# Editing a nanobody against a SAF domain-containing protein

Target, a SAF domain-containing protein from Pseudomonadota (possibly one domain of it): MKTAWQALGQVDYAVKSSEQGNLKFRRSLYFVKDLQPGDLITPDAVRSVRPAFGLAPKYLASILGCRLVQPVTYGCPVTWEVLDKTAG

Starting nanobody: QVQLVETGGGLVQAGGSLRLSCAASGSTSSIRRYGWFRQAPGKEREFVATIRWRSGEAYYADSVKGRFTISRDNGKNMVYLQMHSLKPEDTAIYYCAALEFPEDYYSPPTIYWGQGTQVTVSS

The two are predicted to dock like this:
């Protein structure tokens, strides 16, 4: 298995040629609110939806309660670069 | 390097309660959060609750908010999930998770998983 930390989110698992780039069918985390730097990510601000351009859903426990370091808008994929993880 | 052992699962009637426990051992000093996830047959593992180890601040999935409470005992390296008002759709294997955040700010955290404990809610 190759899990890649790409801007398009995390890709996994068995791949056929017709499924290369099939990230559009896997779920990942997306913002469902507009947020500003310093805002906390709360459970109501993020949903697991297709496609897989954001963080894998298993990382939801890692990001809740983190603050943003840049503005985000509804529909943007969640990525590590927008988050302040220093507070845990 | 981190071992997690869940206990407390079982069979319970709808509306009932269970308390899950997770014992953490090994190299736990770098673990900043713990959490509970669950996986029903044929479904992906889904987030239930997480707790910041030091502060005790907790966050919950909408589907369990108000019914489940995550807590911890720092001195015993224990994490708990108190479940009330259980529904058949809560039936799943429940997994404890420990979250180790790397010093590389952009790298993903390492997630350690327990073996899971079965919760079955009958109607």
């Amino acid at each position: 298995m190759k899990t890649a930390w790409q801007a398009l989110g995390q890709v996994d698992y068995a791949v056929k040629s017709s499924e290369q780039g099939n990230l559009k069918f896997r779920r990942s985390l997306y913002f469902v609110k507009d947020l500003q730097p310093g805002d906390l990510i709360t459970p109501d601000a993020v949903r697991s939806v297709r496609p897989a351009f954001g963080l894998a859903p298993k990382y939801l426990a890692s990001i809740l309660g983190c603050r943003l370091v840049q503005p985000v808008t509804y529909g943007c994929p969640v990525t590590w670069e927008v988050l302040d993880k220093t507070a845990g | 390097q981190v071992q997690l052992v869940e206990t407390g699962g079982g069979l319970v009637q709808a509306g009932g309660s269970l308390r899950l426990s997770c014992a953490a051992s090994g190299s736990t000093s770098s673990i900043r959060r713990y959490g509970w996830f669950r996986q029903a047959p044929g479904k992906e593992r889904e987030f239930v609750a997480t707790i910041r180890w030091r502060s005790g601040e907790a966050y919950y999935a909408d589907s369990v908010k108000g019914r489940f409470t995550i807590s911890r005992d720092n001195g015993k390296n224990m994490v708990y999930l108190q479940m009330h008002s259980l529904k058949p759709e809560d039936t799943a294997i429940y997994y404890c998770a420990a979250l180790e955040f790397p010093e590389d700010y952009y790298s993903p955290p390492t997630i350690y998983w327990g073996q899971g404990t079965q919760v079955t809610v009958s109607s």

The site centers on the target's K58–I63 helix, with L64, G65, P43, W80 and the C-terminal loop around it. The nanobody meets it with all three CDRs and framework residues F37 and F47. Numbering is sequential along each chain and follows no antibody scheme, and both chains have a Y59.

All structures and binding changes here are computed predictions for each variant, with nothing measured. Each candidate is made from, and compared with, the best design so far, called the incumbent.

## R52H

With R52H in CDR2, the modelled interface deteriorates sharply. The incumbent's arginine hydrogen-bonds to the target backbone at G65, A87 and G88. Histidine is probably too short to span these positions, though the candidate has no reliable pose to confirm this.

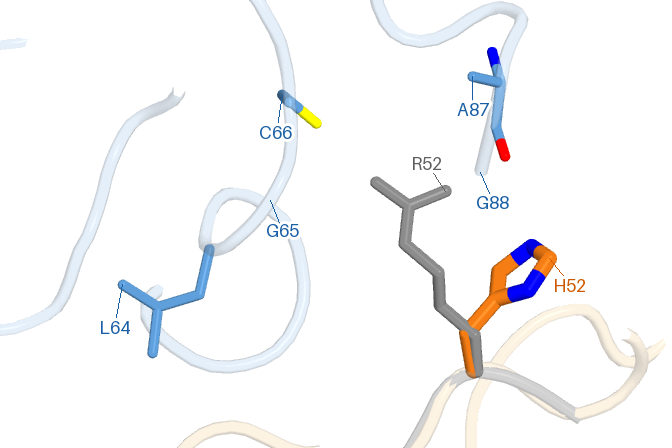
R52H laid onto the incumbent's pose, with the old side chain gray, the new one orange and target residues, including G65, A87 and G88, blue. These views use one predicted model apiece and draw its polar contacts as dashes; the description keeps to bonds found in a majority of the models.

## T50V

T50V, also in CDR2, greatly improves the modelled interface and is carried forward. Threonine rests against target A61 and L64, and valine against A61 alone. Binder P109 gains contact with target S62, while binder R33 and Y105 lose some packing on the C-terminal loop. Replacing a hydroxyl with a methyl plausibly avoids burying a polar group on this nonpolar patch.

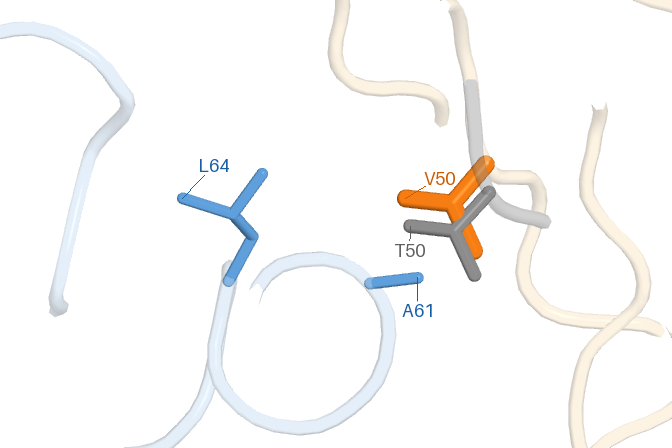
T50V beside target A61 and L64.

## L99I

The modelled interface improves with L99I in CDR3, and this candidate becomes the incumbent. Both isomers lie against target A61 and S62, so the contacts do not explain the gain. Isoleucine's branch nearer the backbone may fit the helix more snugly.

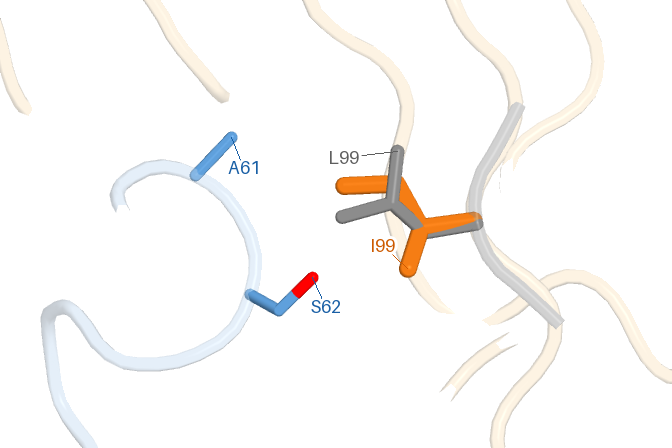
L99I beside target A61 and S62.

## R52G

R52G makes the modelled interface deteriorate severely. Arginine packs against target G65 and hydrogen-bonds to the backbone of G65 and G88, whereas glycine holds no lasting contact. Binder R33 also loses its bond to target G88. New contacts elsewhere do not compensate, which suggests that holding the target's C-terminus matters.

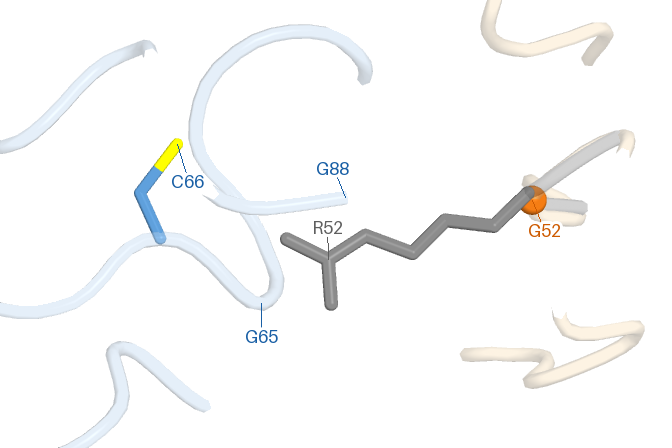
R52G with target G65, C66 and G88.

## Y59H

Under Y59H in the binder's CDR2, the modelled interface deteriorates. Tyrosine covers target P43, L64 and G65, but histidine reaches only L64. The smaller, more polar ring seems a poorer cover for this patch, even though binder Y105 gains contacts along target L83–K85.

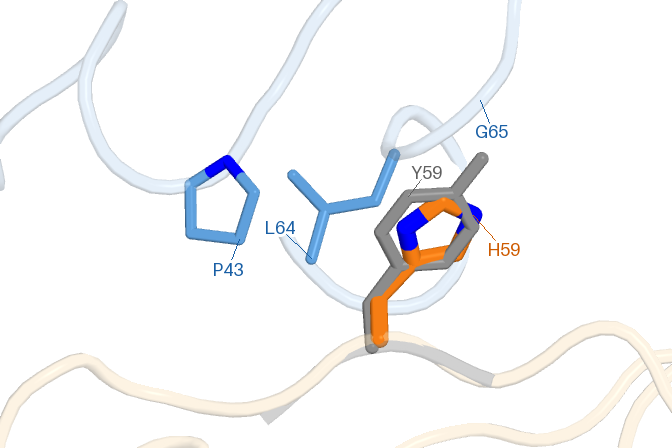
Binder Y59H with target P43, L64 and G65.

## I111L

I111L in CDR3 brings a large deterioration of the modelled interface. Isoleucine sits against target K58 and Y59, and the leucine candidate cannot be placed with confidence. The two residues are alike in size and hydrophobicity, so branching may matter, but there are no dependable new contacts to show how.

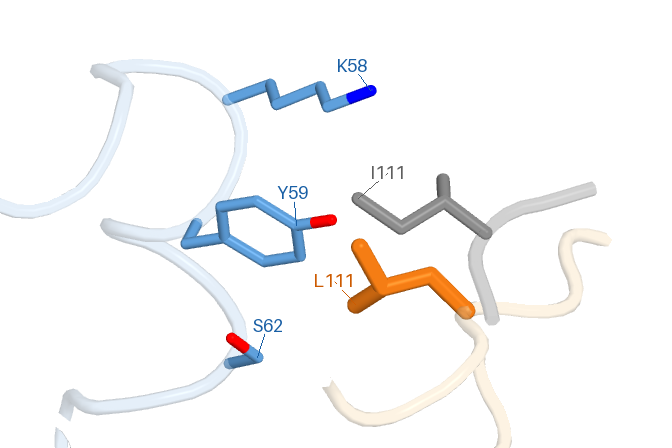
I111L near target K58, Y59 and S62.

## I99H

The modelled interface deteriorates with I99H. Histidine keeps isoleucine's contacts with target A61 and S62 and adds a hydrogen bond to S62. However, binder F101 loses touch with target K85, and binder P109 with target S62. The new bond may not repay the cost of burying a polar ring and disturbing its neighbors.

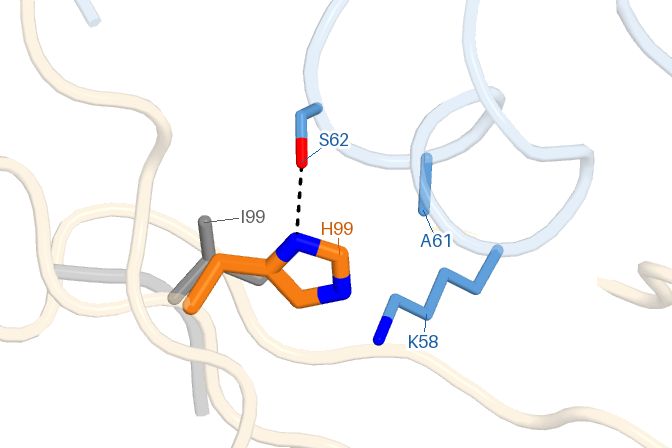
I99H near target K58, A61 and S62.

## F101I

F101I in CDR3 causes the modelled interface to deteriorate. Phenylalanine lies against target S62, K85 and G88, bridging the helix and the C-terminal loop. Isoleucine only grazes K85 and G88, probably because it lacks the ring's reach and broad face.

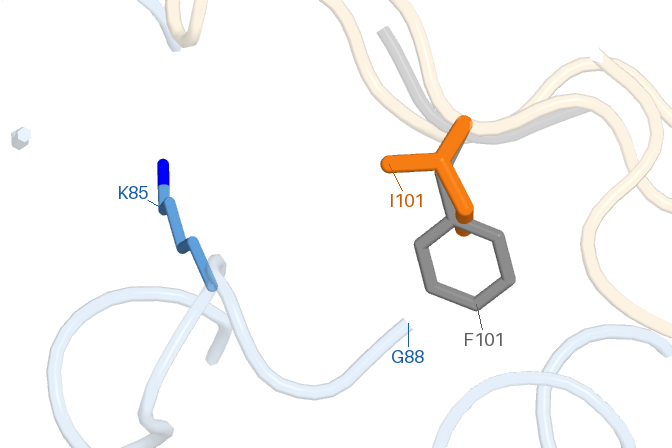
F101I with target K85 and G88, the old binder laid onto the new pose.

## Y59S

With binder Y59S, the modelled interface deteriorates markedly. Serine removes the ring that covers target P43, L64 and G65, and no trustworthy pose emerges. Taken with the milder loss from histidine, this suggests that the patch needs a broad side chain.

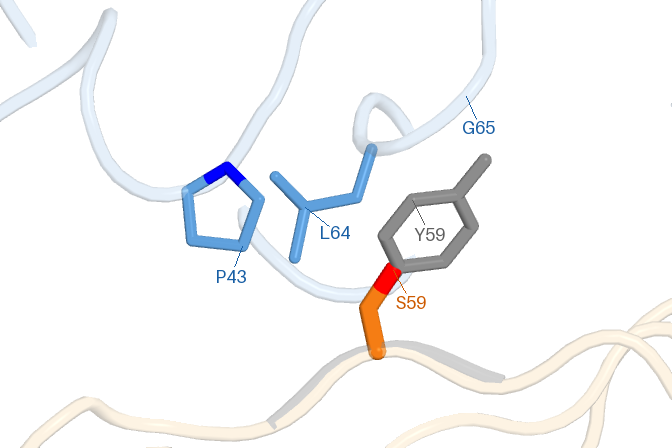
Binder Y59S laid onto the incumbent's pose, with target P43, L64 and G65.

## Y105N

Y105N in CDR3 improves the modelled interface and joins T50V and L99I in the incumbent. Before the edit, this position holds the target only through a hydrogen bond from its own backbone to K85. Asparagine keeps that bond, adds side-chain bonds to the target backbone at L83 and K85, and touches T86. A compact amide appears better suited than a bulky ring to pairing with this exposed main chain.

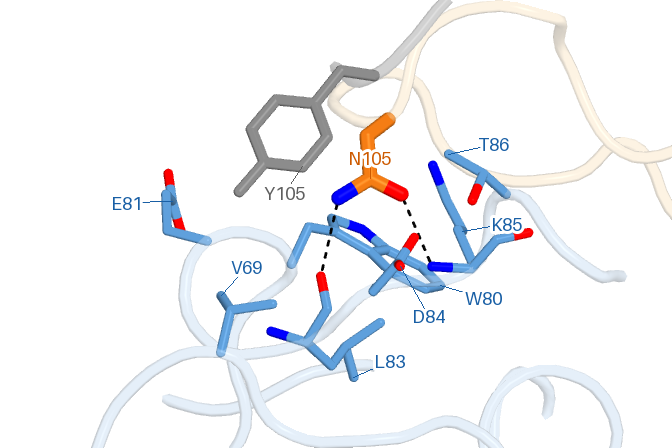
Y105N with nearby target residues, including L83, D84, K85 and T86.

## R33N

The modelled interface deteriorates steeply with R33N in CDR1. Arginine hydrogen-bonds to the target backbone at A61, L64 and G88, while asparagine retains only A61. Nearby contacts shift too, with binder R52 trading target G65 for L64. The shorter side chain seems unable to tie the helix to the C-terminus.

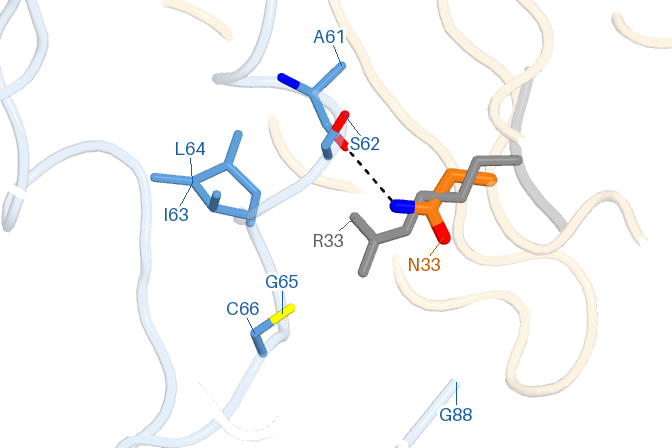
R33N with target A61 through C66 and G88.

## Y59F

Binder Y59F leaves the modelled interface about the same, so the incumbent keeps its tyrosine. Phenylalanine covers target P43, L64 and G65 just as tyrosine does. The six-membered ring apparently does the work, with little help from the hydroxyl.

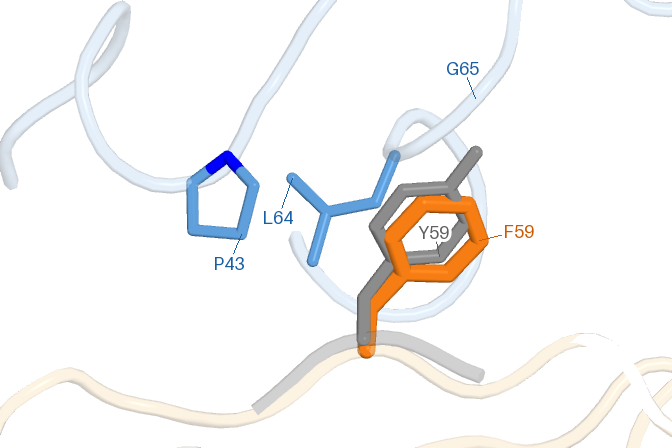
Binder Y59F against target P43, L64 and G65.

## R52Y

R52Y produces a large deterioration in the modelled interface. Arginine bonds to the target backbone at G65 and G88. Tyrosine bonds at L64 and G65 and packs against these and G88, while binder R33 and F101 lose their hold on G88. The added packing does not seem to replace arginine's charge and hydrogen bonding at the chain end.

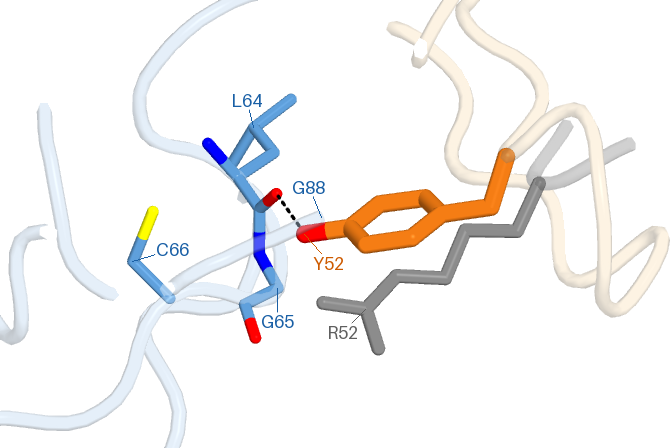
R52Y with target L64, G65, C66 and G88.

## R33K

With R33K, the modelled interface deteriorates strongly. Lysine preserves the charge and the bonds to the target backbone at A61 and L64, and it adds a bond at S62. It only rests against G88, where arginine forms a hydrogen bond, and binder N105 loses target L83 and T86. Charge alone looks insufficient, and arginine's flat, forked guanidinium group may be what lets it bond across this gap.

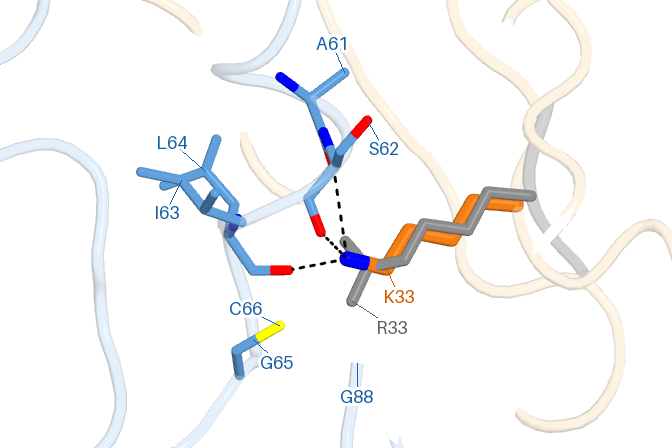
R33K with target A61 through C66 and G88.

## F101R

The modelled interface deteriorates heavily under F101R. Phenylalanine's packing against target S62, K85 and G88 disappears, and arginine finds no stable partner. Binder N105 and P109 also lose packing on the C-terminal loop. A flexible positive side chain near target K85 may explain why this fares worse than the nonpolar isoleucine.

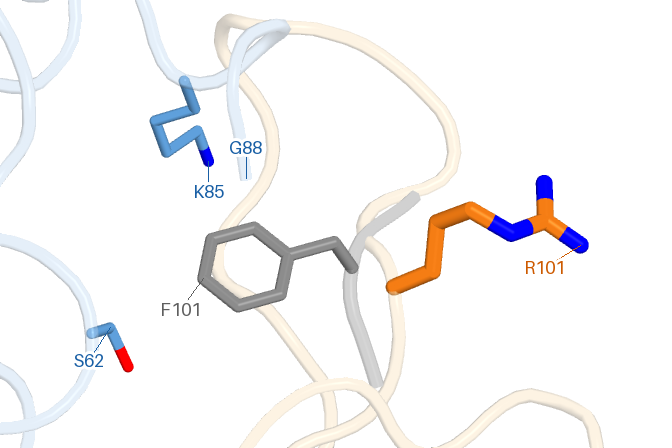
F101R near target S62, K85 and G88.

## R33W

R33W makes the modelled interface deteriorate sharply. Arginine bonds to the target backbone at A61, L64 and G88, while the tryptophan candidate has no dependable placement. A rigid, bulky indole probably cannot reproduce that network.

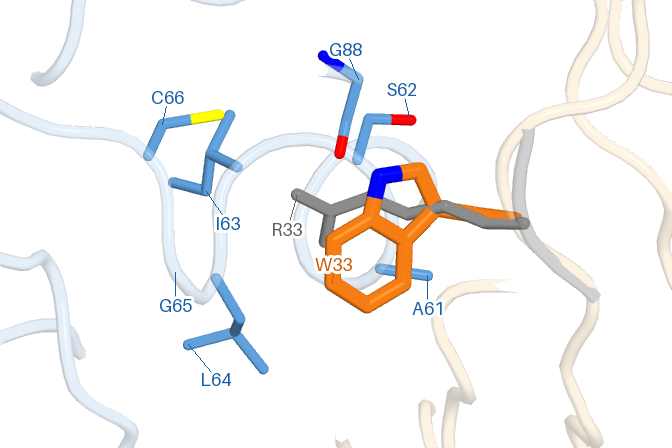
R33W laid onto the incumbent's pose, with target A61 through C66 and G88.

## Y106L

The modelled interface holds roughly steady with Y106L in CDR3, and the edit is not kept. Tyrosine only brushes target W80 and K85, whereas leucine settles against W80 and E81. Binder R32 also gains a bond to the backbone of target T86, but these additions bring no clear predicted benefit.

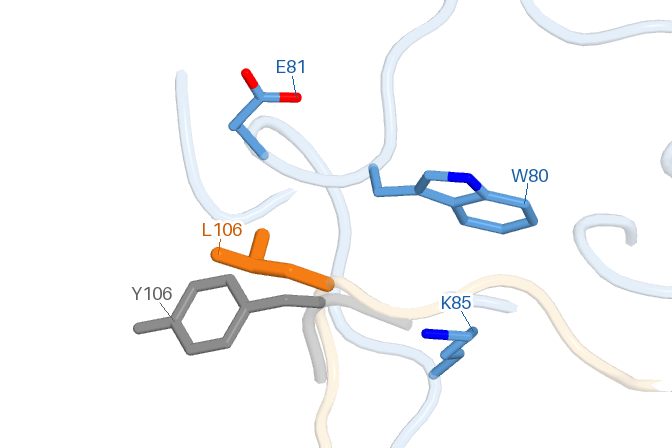
Y106L near target W80, E81 and K85.

## Y106Q

Y106Q leaves the modelled interface essentially unchanged, and the incumbent stands. Like tyrosine, glutamine makes only glancing contact with target W80 and K85. Aromatic, aliphatic and polar side chains fare alike here, which suggests a peripheral position.

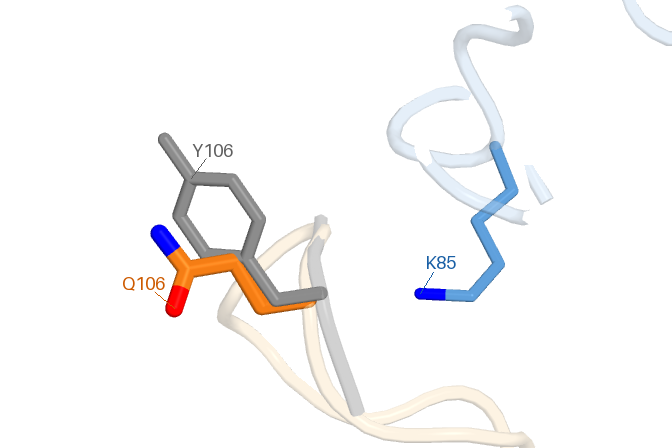
Y106Q beside target K85.

## T50V+L99I+Y105N

The best design overall carries T50V+L99I+Y105N. Its modelled interface is greatly improved over the start and is predicted with confidence.

Final sequence: QVQLVETGGGLVQAGGSLRLSCAASGSTSSIRRYGWFRQAPGKEREFVAVIRWRSGEAYYADSVKGRFTISRDNGKNMVYLQMHSLKPEDTAIYYCAAIEFPEDNYSPPTIYWGQGTQVTVSS

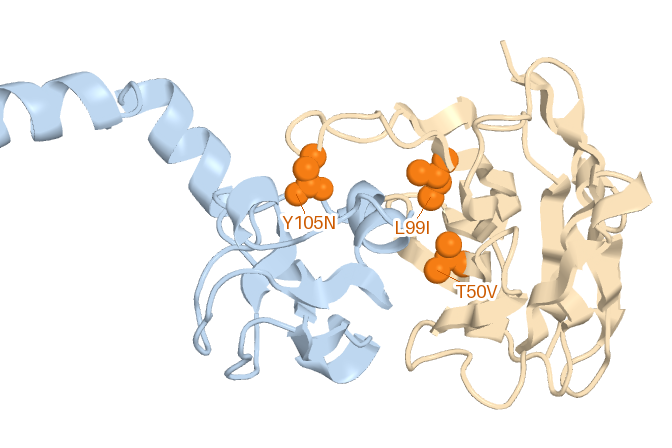
The whole final complex, with the target pale blue, the binder pale orange and the side chains changed by T50V+L99I+Y105N as orange spheres.

## What this target wants from a binder

The predictions favor closely fitting nonpolar side chains against the target's helix. Binder V50 suits target A61, binder I99 suits A61 and S62, and binder I111 suits K58 and Y59. Binder F37, F47, P108 and P109 extend this packing, though no candidate tests them.

Aromatic rings are favored on either side. Tyrosine or phenylalanine at binder position 59 covers target P43, L64 and G65, and binder F101 bridges the helix and the C-terminal loop.

The target's exposed backbone calls for well-placed hydrogen-bonding groups. The predictions favor arginine at binder positions 33 and 52, both reaching target G88, and asparagine at 105 beside target L83 and K85. Because G88 ends the sequence shown, its contacts could differ in a longer protein.

Binder position 106 tolerates the changes tried. The predictions argue against replacing either arginine, even with lysine at 33, against giving up the six-membered rings at 59 and 101, against polar side chains at 50 and 99, and against treating leucine as interchangeable with isoleucine at 99 or 111.